# Design review: a nanobody against a DUF1653 domain-containing protein

The target is a DUF1653 domain-containing protein from Burkholderiales.

Target sequence: MTDHDLPPLNATPPGLYRHYKGGWYEVLDTVRCSETLQGMTLYRALYGGWGWWVRPAAMFGETAEFEGRTQPRFQRHQLTELRLDDRATATALIAHLRGRAMRHGVDLDVALRPPPPEPTTCCGRGCNGCVWDGYYTALGYWRDDALDLLRTATAAPAGPPA

Starting nanobody, numbered sequentially along the chain: QVQLQESGGGLVQAGGSLRLSCAASERTLSTYNMGWFRQAPGREREFLAQILRFSGRPYYAESVKDRTTISRDNAKNTVYLEMNNLNADDTGIYFCAAGKYFSRGNAGDYDYWGQGTQVTVSS

The predicted pose of the binder on its target:
């Protein structure tokens, strides 16, 4: 089979995803397996060892049953609506936006003020009503700045007037 | 040792247009994002536009984006601001500024400022 005879790929939308067991991932692309010709979702864990994975795109998009609930195996999240109230989500967001920017040739560490540093004066997860609230609020502003920068830096040129 | 000098100000008729220039020292346009601000008497400096150093793409304040254009000429080390359909509220001192990072219009994000050029809109 030559390349022009291949069936179309049903691509997984790139972006930030959460596995139903709580781990954060980013989808980068959908690629074709050279052995089976199957569409494979290319994605990366945004935690732990930061591993790279592939999975058949149909399986990536399937539903899963967990603790008596049926939900998507991987749920895509809108970055502007992402709730920022835990360290795992904050870590994943920062890494995702840095990676996305770099894939468009933009180094956020040069082009944008750094994200707020994590507090050092309160216990870890679950410190509500302390410096961590300020941290997550400031992180939200950083996210919005990063998204505005990326939209500006990667926007298509305006078309001619109608 | 960034040096910025605005020019092109003066008296403009209402409904008219302005074109301001900002002459920048060597390497400034390749090193910094460039912005335009204005300040009316008794008011804080107002962000108008920014041009990104790495892409040359503009970012505009919502209030003026429909009638404002920021551009640059890297060979001349010059940044331009054009604004159309002027009215009395456009009267003020217009400043060129340079900043290391992308800004959503916060003047505190800009490290270097020109002296400003006066624009007065008459009826």
């Amino acid at each position: 089979m030559t390349d022009h005879d291949l069936p179309p790929l049903n691509a997984t939308p790139p972006g930030l995803y959460r596995h139903y067991k709580g781990g954060w991932y980013e989808v980068l692309d959908t690629v074709r397996c050279s052995e089976t010709l199957q569409g494979m979702t290319l994605y990366r864990a945004l935690y732990g060892g930061w591993g790279w994975w592939v999975r058949p795109a149909a399986m990536f998009g399937e539903t899963a049953e967990f603790e008596g609930r049926t939900q998507p195996r991987f749920q895509r999240h809108q970055l502007t609506e992402l709730r920022l109230d835990d360290r795992a989500t904050a870590t994943a967001l920062i890494a995702h936006l840095r990676g996305r920017a770099m894939r468009h040739g933009v180094d956020l560490d040069v082009a944008l003020r750094p994200p707020p540093p994590e507090p050092t004066t309160c216990c870890g997860r679950g410190c509500n009503g302390c410096v961590w609230d300020g941290y997550y609020t400031a992180l939200g502003y950083w996210r919005d700045d990063a998204l505005d920068l990326l939209r500006t830096a990667t926007a298509a040129p305006a078309g001619p007037p109608a | 040792q960034v040096q910025l000098q605005e020019s092109g100000g003066g008296l403009v008729q209402a409904g008219g247009s302005l074109r301001l220039s900002c002459a920048a020292s060597e390497r400034t346009l390749s090193t910094y994002n460039m912005g335009w601000f204005r300040q009316a008497p008794g008011r804080e400096r107002e962000f108008l536009a920014q041009i990104l150093r790495f892409s040359g793409r503009p970012y505009y304040a919502e209030s003026v984006k429909d009638r404002t254009t920021i551009s640059r000429d890297n060979a001349k080390n010059t940044v331009y601001l054009e604004m159309n359909n002027l009215n009395a509220d456009d009267t003020g001192i217009y400043f060129c500024a340079a900043g290391k990072y992308f800004s959503r219009g916060n003047a505190g994000d800009y490290d270097y400022w020109g002296q400003g050029t006066q624009v007065t809109v008459s009826s």

All structures here are computed, and every effect on binding is a prediction that no experiment has tested.

## Step 1: F102N+R104H

Both swaps lie in the binder's CDR3. F102 makes a backbone-to-backbone hydrogen bond with target A111 and rests against L112, D148 and L149, while binder R104 lies along target D144 and forms salt bridges with D145 and D148.

The variant is inferior to the starting design by the score. It has no reliable placement on the target, plausibly because it gives up both a hydrophobic ring and a positive charge beside an acidic patch.

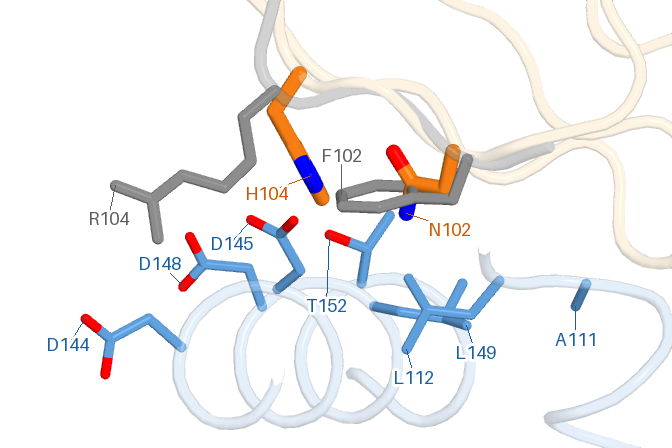
F102N+R104H overlaid on the earlier pose, with old side chains in gray, new ones in orange and target residues, including L112, D145 and D148, in blue. The close-ups each come from a single predicted structure, whose polar contacts are dashed; the text follows the consensus of the predictions, so the two can differ.

## Step 2: L52V

In the binder's CDR2, L52 leans on target L149 and T152.

By the score, valine is inferior, and the starting design remains the running best. No convincing complex emerges; the shorter side chain may lose a contact that this version of the loop needs.

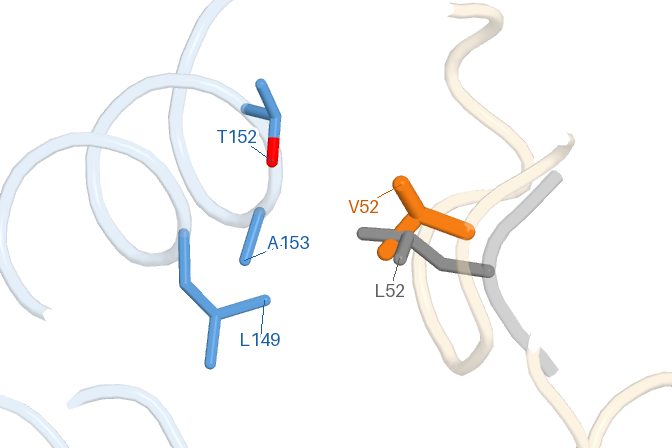
L52V beside target L149, T152 and A153.

## Step 3: S55T+Y59I

These binder CDR2 residues make only glancing contacts, S55 with target A153 and Y59 with target D148 and T152.

The pair is superior by the score and becomes the running best. T55 now sits against target A153 and I59 against target T152, although binder Y101 loses contact with target A111. The branched side chains may fit this helix more closely, but either swap could account for the gain.

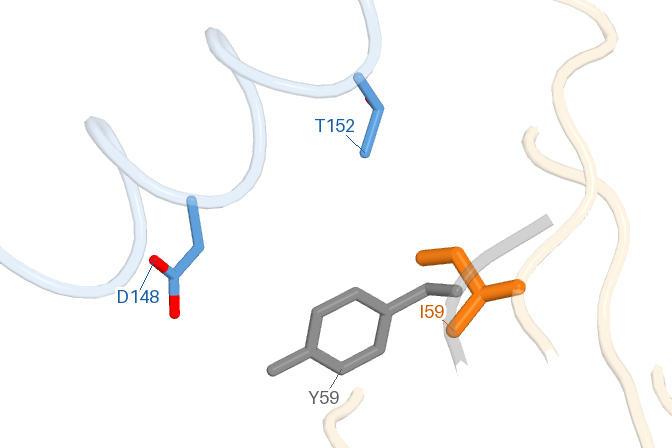
Y59I near target D148 and T152.

## Step 4: R53I+F54H+I59Y

In CDR2, binder R53 grazes target V110, and F54 covers target V106, V110 and A111. Binder I59, which contacts target T152, returns to tyrosine.

This combination is superior by the score, and all three swaps carry forward. I53 has no lasting contact, H54 keeps target V110 and A111, and Y59 lies against target D148 and T152, hydrogen-bonding to the aspartate. Binder T55 gains a hydrogen bond to target T152, while R104 loses its salt bridge to target D148. The new hydrogen bonds may explain the gain, though no swap is isolated.

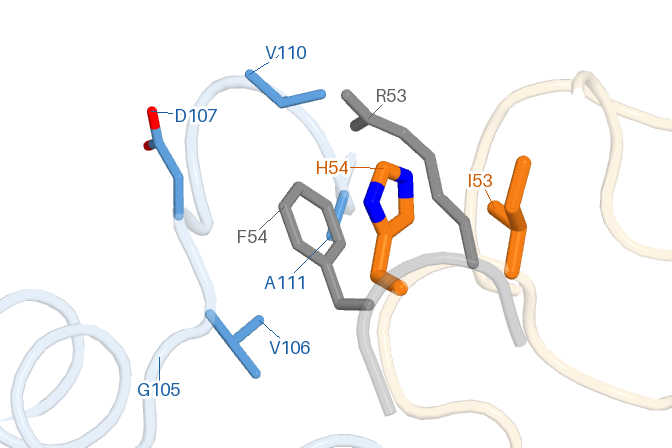
R53I+F54H with target V106, V110 and A111.

## Step 5: L52G+Y101F

Binder L52 now touches target T152, and Y101 in CDR3 spans target V110, A111, L112 and R113.

The result is inferior by the score and is dropped. G52 makes no stable contact and F101 lets go of target V110. Binder T55 settles against target T152, but F102 loses target D145. Glycine may loosen CDR2, or the tyrosine hydroxyl may help position its ring.

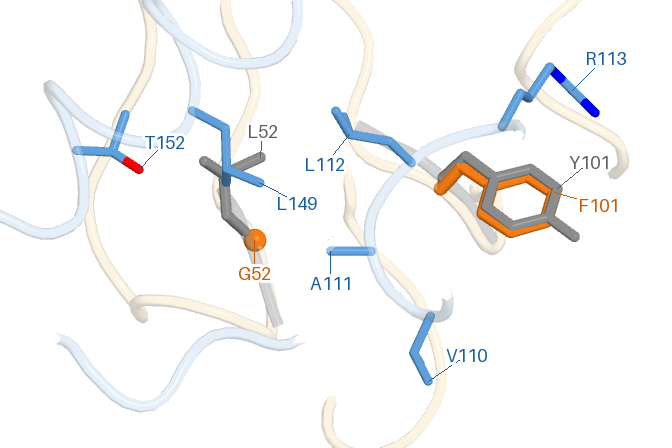
L52G+Y101F with target V110 through R113, L149 and T152.

## Step 6: R57V

Binder R57, in CDR2, lies against target T152 and hydrogen-bonds to the backbone of A155, just past the helix.

This single swap is far inferior by the score, so arginine stays. The variant cannot be placed with confidence. Valine is short and has no side-chain hydrogen-bond donor, which suggests that reaching the target's backbone matters here.

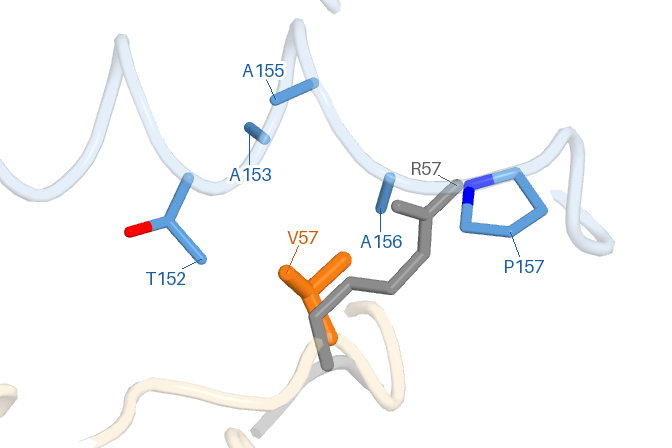
R57V near target T152, A153 and A155.

## Step 7: P58I

The binder's next CDR2 residue, P58, only brushes target T152.

Isoleucine proves far inferior by the score and is discarded. There is no dependable bound model, and so faint an original contact does not explain the loss. Proline restricts the backbone and may hold its neighbors, binder R57 and Y59, in position.

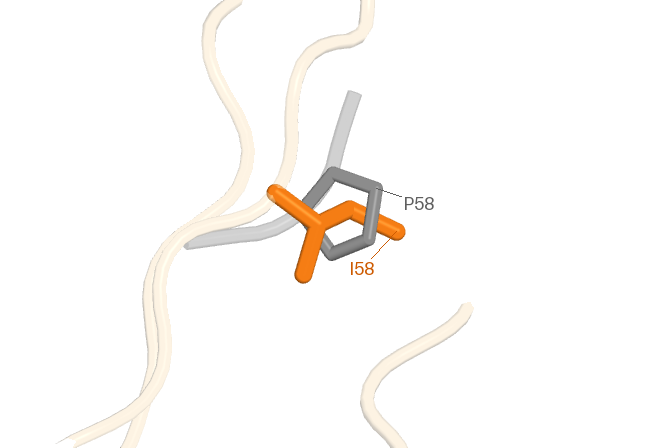
P58I overlaid on the earlier pose, with no target residue close enough to draw.

## Step 8: Y101H+F102I

Binder Y101 covers target V110 through R113. Beside it, F102 keeps its backbone bond to target A111 and contacts L112, D145, D148 and L149.

By the score, the variant is far inferior to the running best. Its position on the target is unresolved. Both replacements are smaller, so CDR3 may no longer fill the space between the target's two segments.

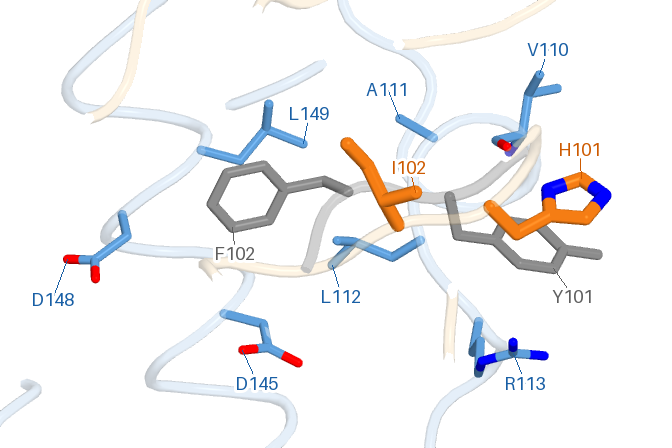
Y101H+F102I overlaid on the earlier pose, with target V110 through R113, D148 and L149.

## Step 9: F102N+G108W

Binder F102 sits against target L112 and the helix bearing L149, while G108, further along CDR3, skims target R113.

The running best holds, as this pair is far inferior by the score. Modeling yields no clear binding arrangement. Polar asparagine is probably a poor partner for the leucines, and tryptophan may also crowd the loop.

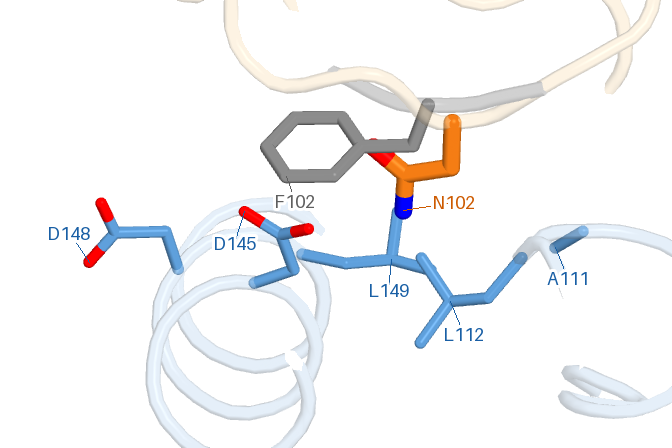
F102N overlaid on the earlier pose, among target A111, L112, D148 and L149.

## Step 10: H54I+P58Q

In CDR2, binder H54 rests on target V110 and A111, and P58 lightly meets target T152.

Together the swaps are far inferior by the score, and neither is kept. No trustworthy complex is predicted. Given step 7, losing proline could be enough, so the effect of isoleucine at binder position 54 remains open.

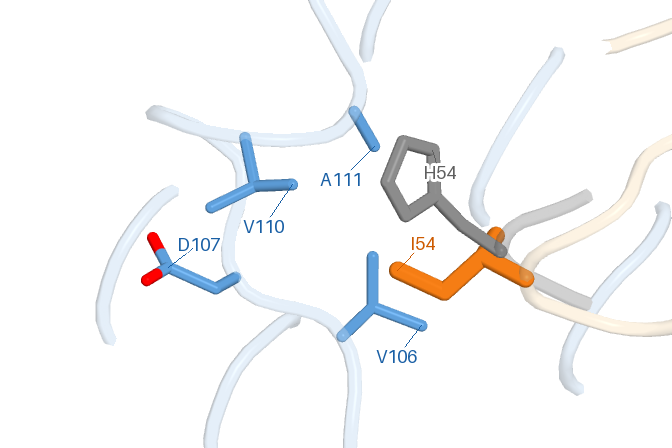
H54I beside target V106, V110 and A111.

## Step 11: L52V

Binder L52 contacts target T152 in the running best, whose CDR2 now carries I53, H54 and T55.

Valine is superior by the score and joins the running best. V52 only grazes target L149 and T152, while binder T55 gains close contact with T152. The same swap was inferior in step 2, so its value depends on its neighbors. Perhaps a smaller side chain lets the loop settle closer once T55 is there to hold the helix.

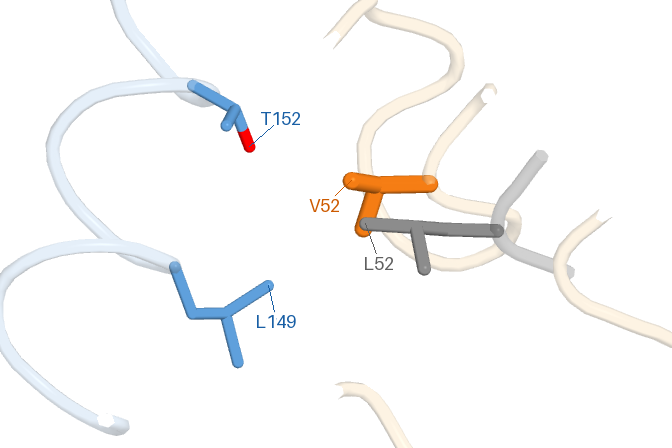
L52V next to target L149 and T152.

## Step 12: Y59F+F102R

Binder Y59 hydrogen-bonds to target D148 and also touches T152. Binder F102 bonds to the backbone of target A111 and lies among L112, D145, D148 and L149.

This design is far inferior by the score and is set aside. It lacks a credible bound position. Phenylalanine removes the hydrogen-bonding hydroxyl, and arginine probably suits the leucines poorly despite the nearby aspartates.

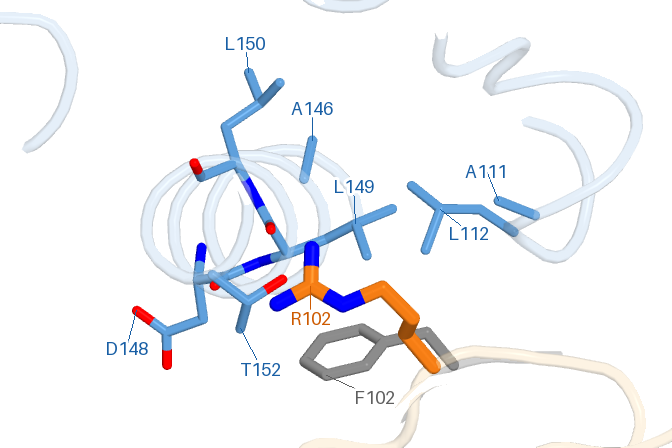
F102R overlaid on the earlier pose, with target L112, D148 and L149.

## Step 13: T55F+P58L+Y59T

Binder T55 hydrogen-bonds to target T152 and touches A153. Binder P58 brushes target T152, and Y59 hydrogen-bonds to target D148.

By the score, the triple swap is far inferior, leaving the running best unchanged. The nanobody shifts: F55 meets the target's H104, V106 and A153, while L58 and T59 have no steady partners. The bulky ring may displace CDR2, but the loss of proline and of the hydrogen bonds could matter as much.

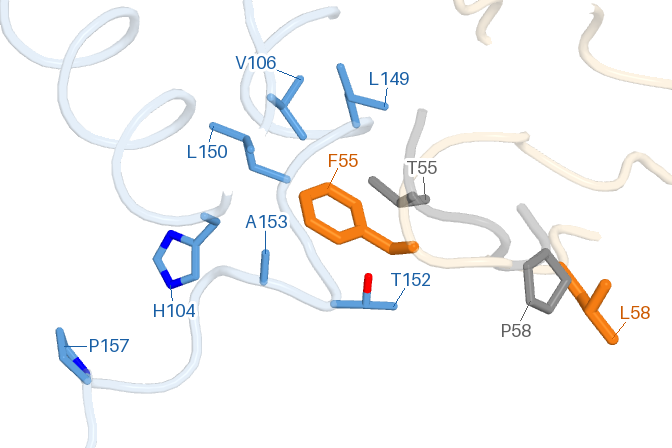
T55F+P58L with target H104, V106, T152 and A153.

## Step 14: H54Y+G56F+R57V

Binder H54 contacts target V110 and A111, and G56 has no regular partner. Binder R57 hydrogen-bonds to the backbone of target T152 and A155.

The combination is far inferior by the score and goes no further. Y54 keeps the histidine's contacts, F56 grazes target P160, and V57 rests on target T152 and A156. Binder Y101 also picks up target A111. In line with step 6, these contacts seem unable to replace arginine's hydrogen bonds, though the other swaps may contribute.

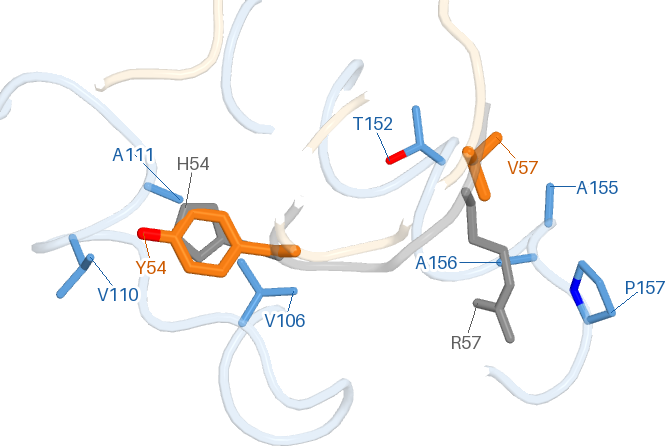
H54Y+R57V with target V110, A111, T152, A155 and A156.

## Step 15: R104E+D109A

In CDR3, binder R104 lies along target D144, D145 and D148, forming a salt bridge with D145. Binder D109 pairs with target R113.

The variant is far inferior by the score, and both original residues stay. No well-defined complex results. The swaps remove both charge pairings, and glutamate is expected to be repelled by the target's aspartates.

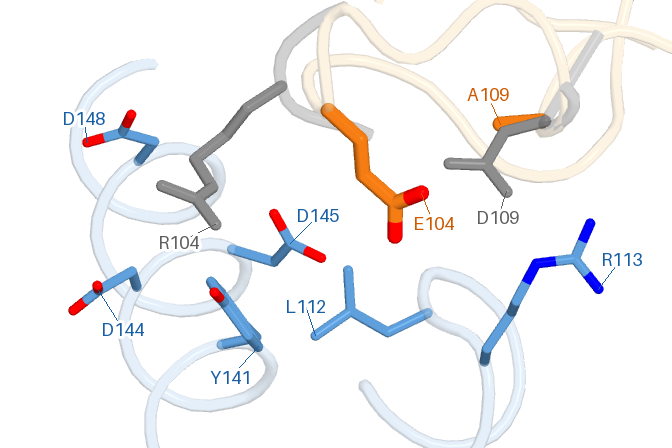
R104E+D109A overlaid on the earlier pose, with target R113, D144, D145 and D148.

## Step 16: R57F+F102L

Binder R57 holds the backbone of target T152 and A155. Binder F102 bonds to target A111 and contacts L112, D145, D148 and L149.

Against the running best, this pair is far inferior by the score. Its placement is uncertain. Phenylalanine cannot supply arginine's hydrogen bonds, which could explain the result alone; leucine may also fit less well than a flat ring.

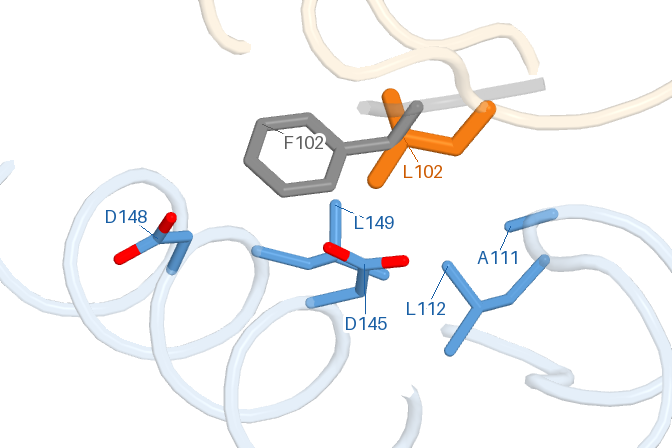
F102L among target A111, L112, D145, D148 and L149.

## The final design and what the target wants

The overall best is the design from step 11, L52V+R53I+F54H+S55T relative to the start. It is far superior to the starting design by the score, and its interface is predicted with moderate confidence.

Final sequence: QVQLQESGGGLVQAGGSLRLSCAASERTLSTYNMGWFRQAPGREREFLAQIVIHTGRPYYAESVKDRTTISRDNAKNTVYLEMNNLNADDTGIYFCAAGKYFSRGNAGDYDYWGQGTQVTVSS

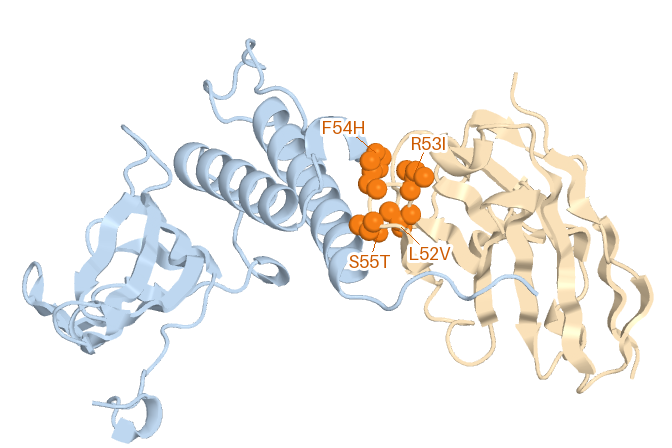
The whole final complex, with the target in pale blue, the binder in pale orange and side chains that differ from the start as orange spheres.

In CDR2, the predictions favor hydrogen bonds along the end of the target's helix. A small hydroxyl-bearing T55 meets target T152, a long R57 reaches the backbone of target T152 and A155, and Y59 bonds to target D148. Binder H54 covers target V110 and A111. P58 is worth keeping despite its minimal contact, probably for loop shape. Valine at binder position 52 is favored only in the remodeled loop, so a rejected swap can deserve another try after its neighbors change.

In CDR3, the predictions favor aromatic rings and complementary charges: Y101 against target L112 and R113, F102 between target L112 and L149 with its backbone bonded to A111, positive R104 at target D145, and negative D109 at target R113. These preferences rest on combined swaps, whereas single swaps support keeping binder R57 and P58.

The models argue against hydrophobic replacements for binder R57, loss of P58 and, less directly, glycine at 52, a bulky ring at 55, nonaromatic residues at 102 and disruption of the CDR3 charge pairs.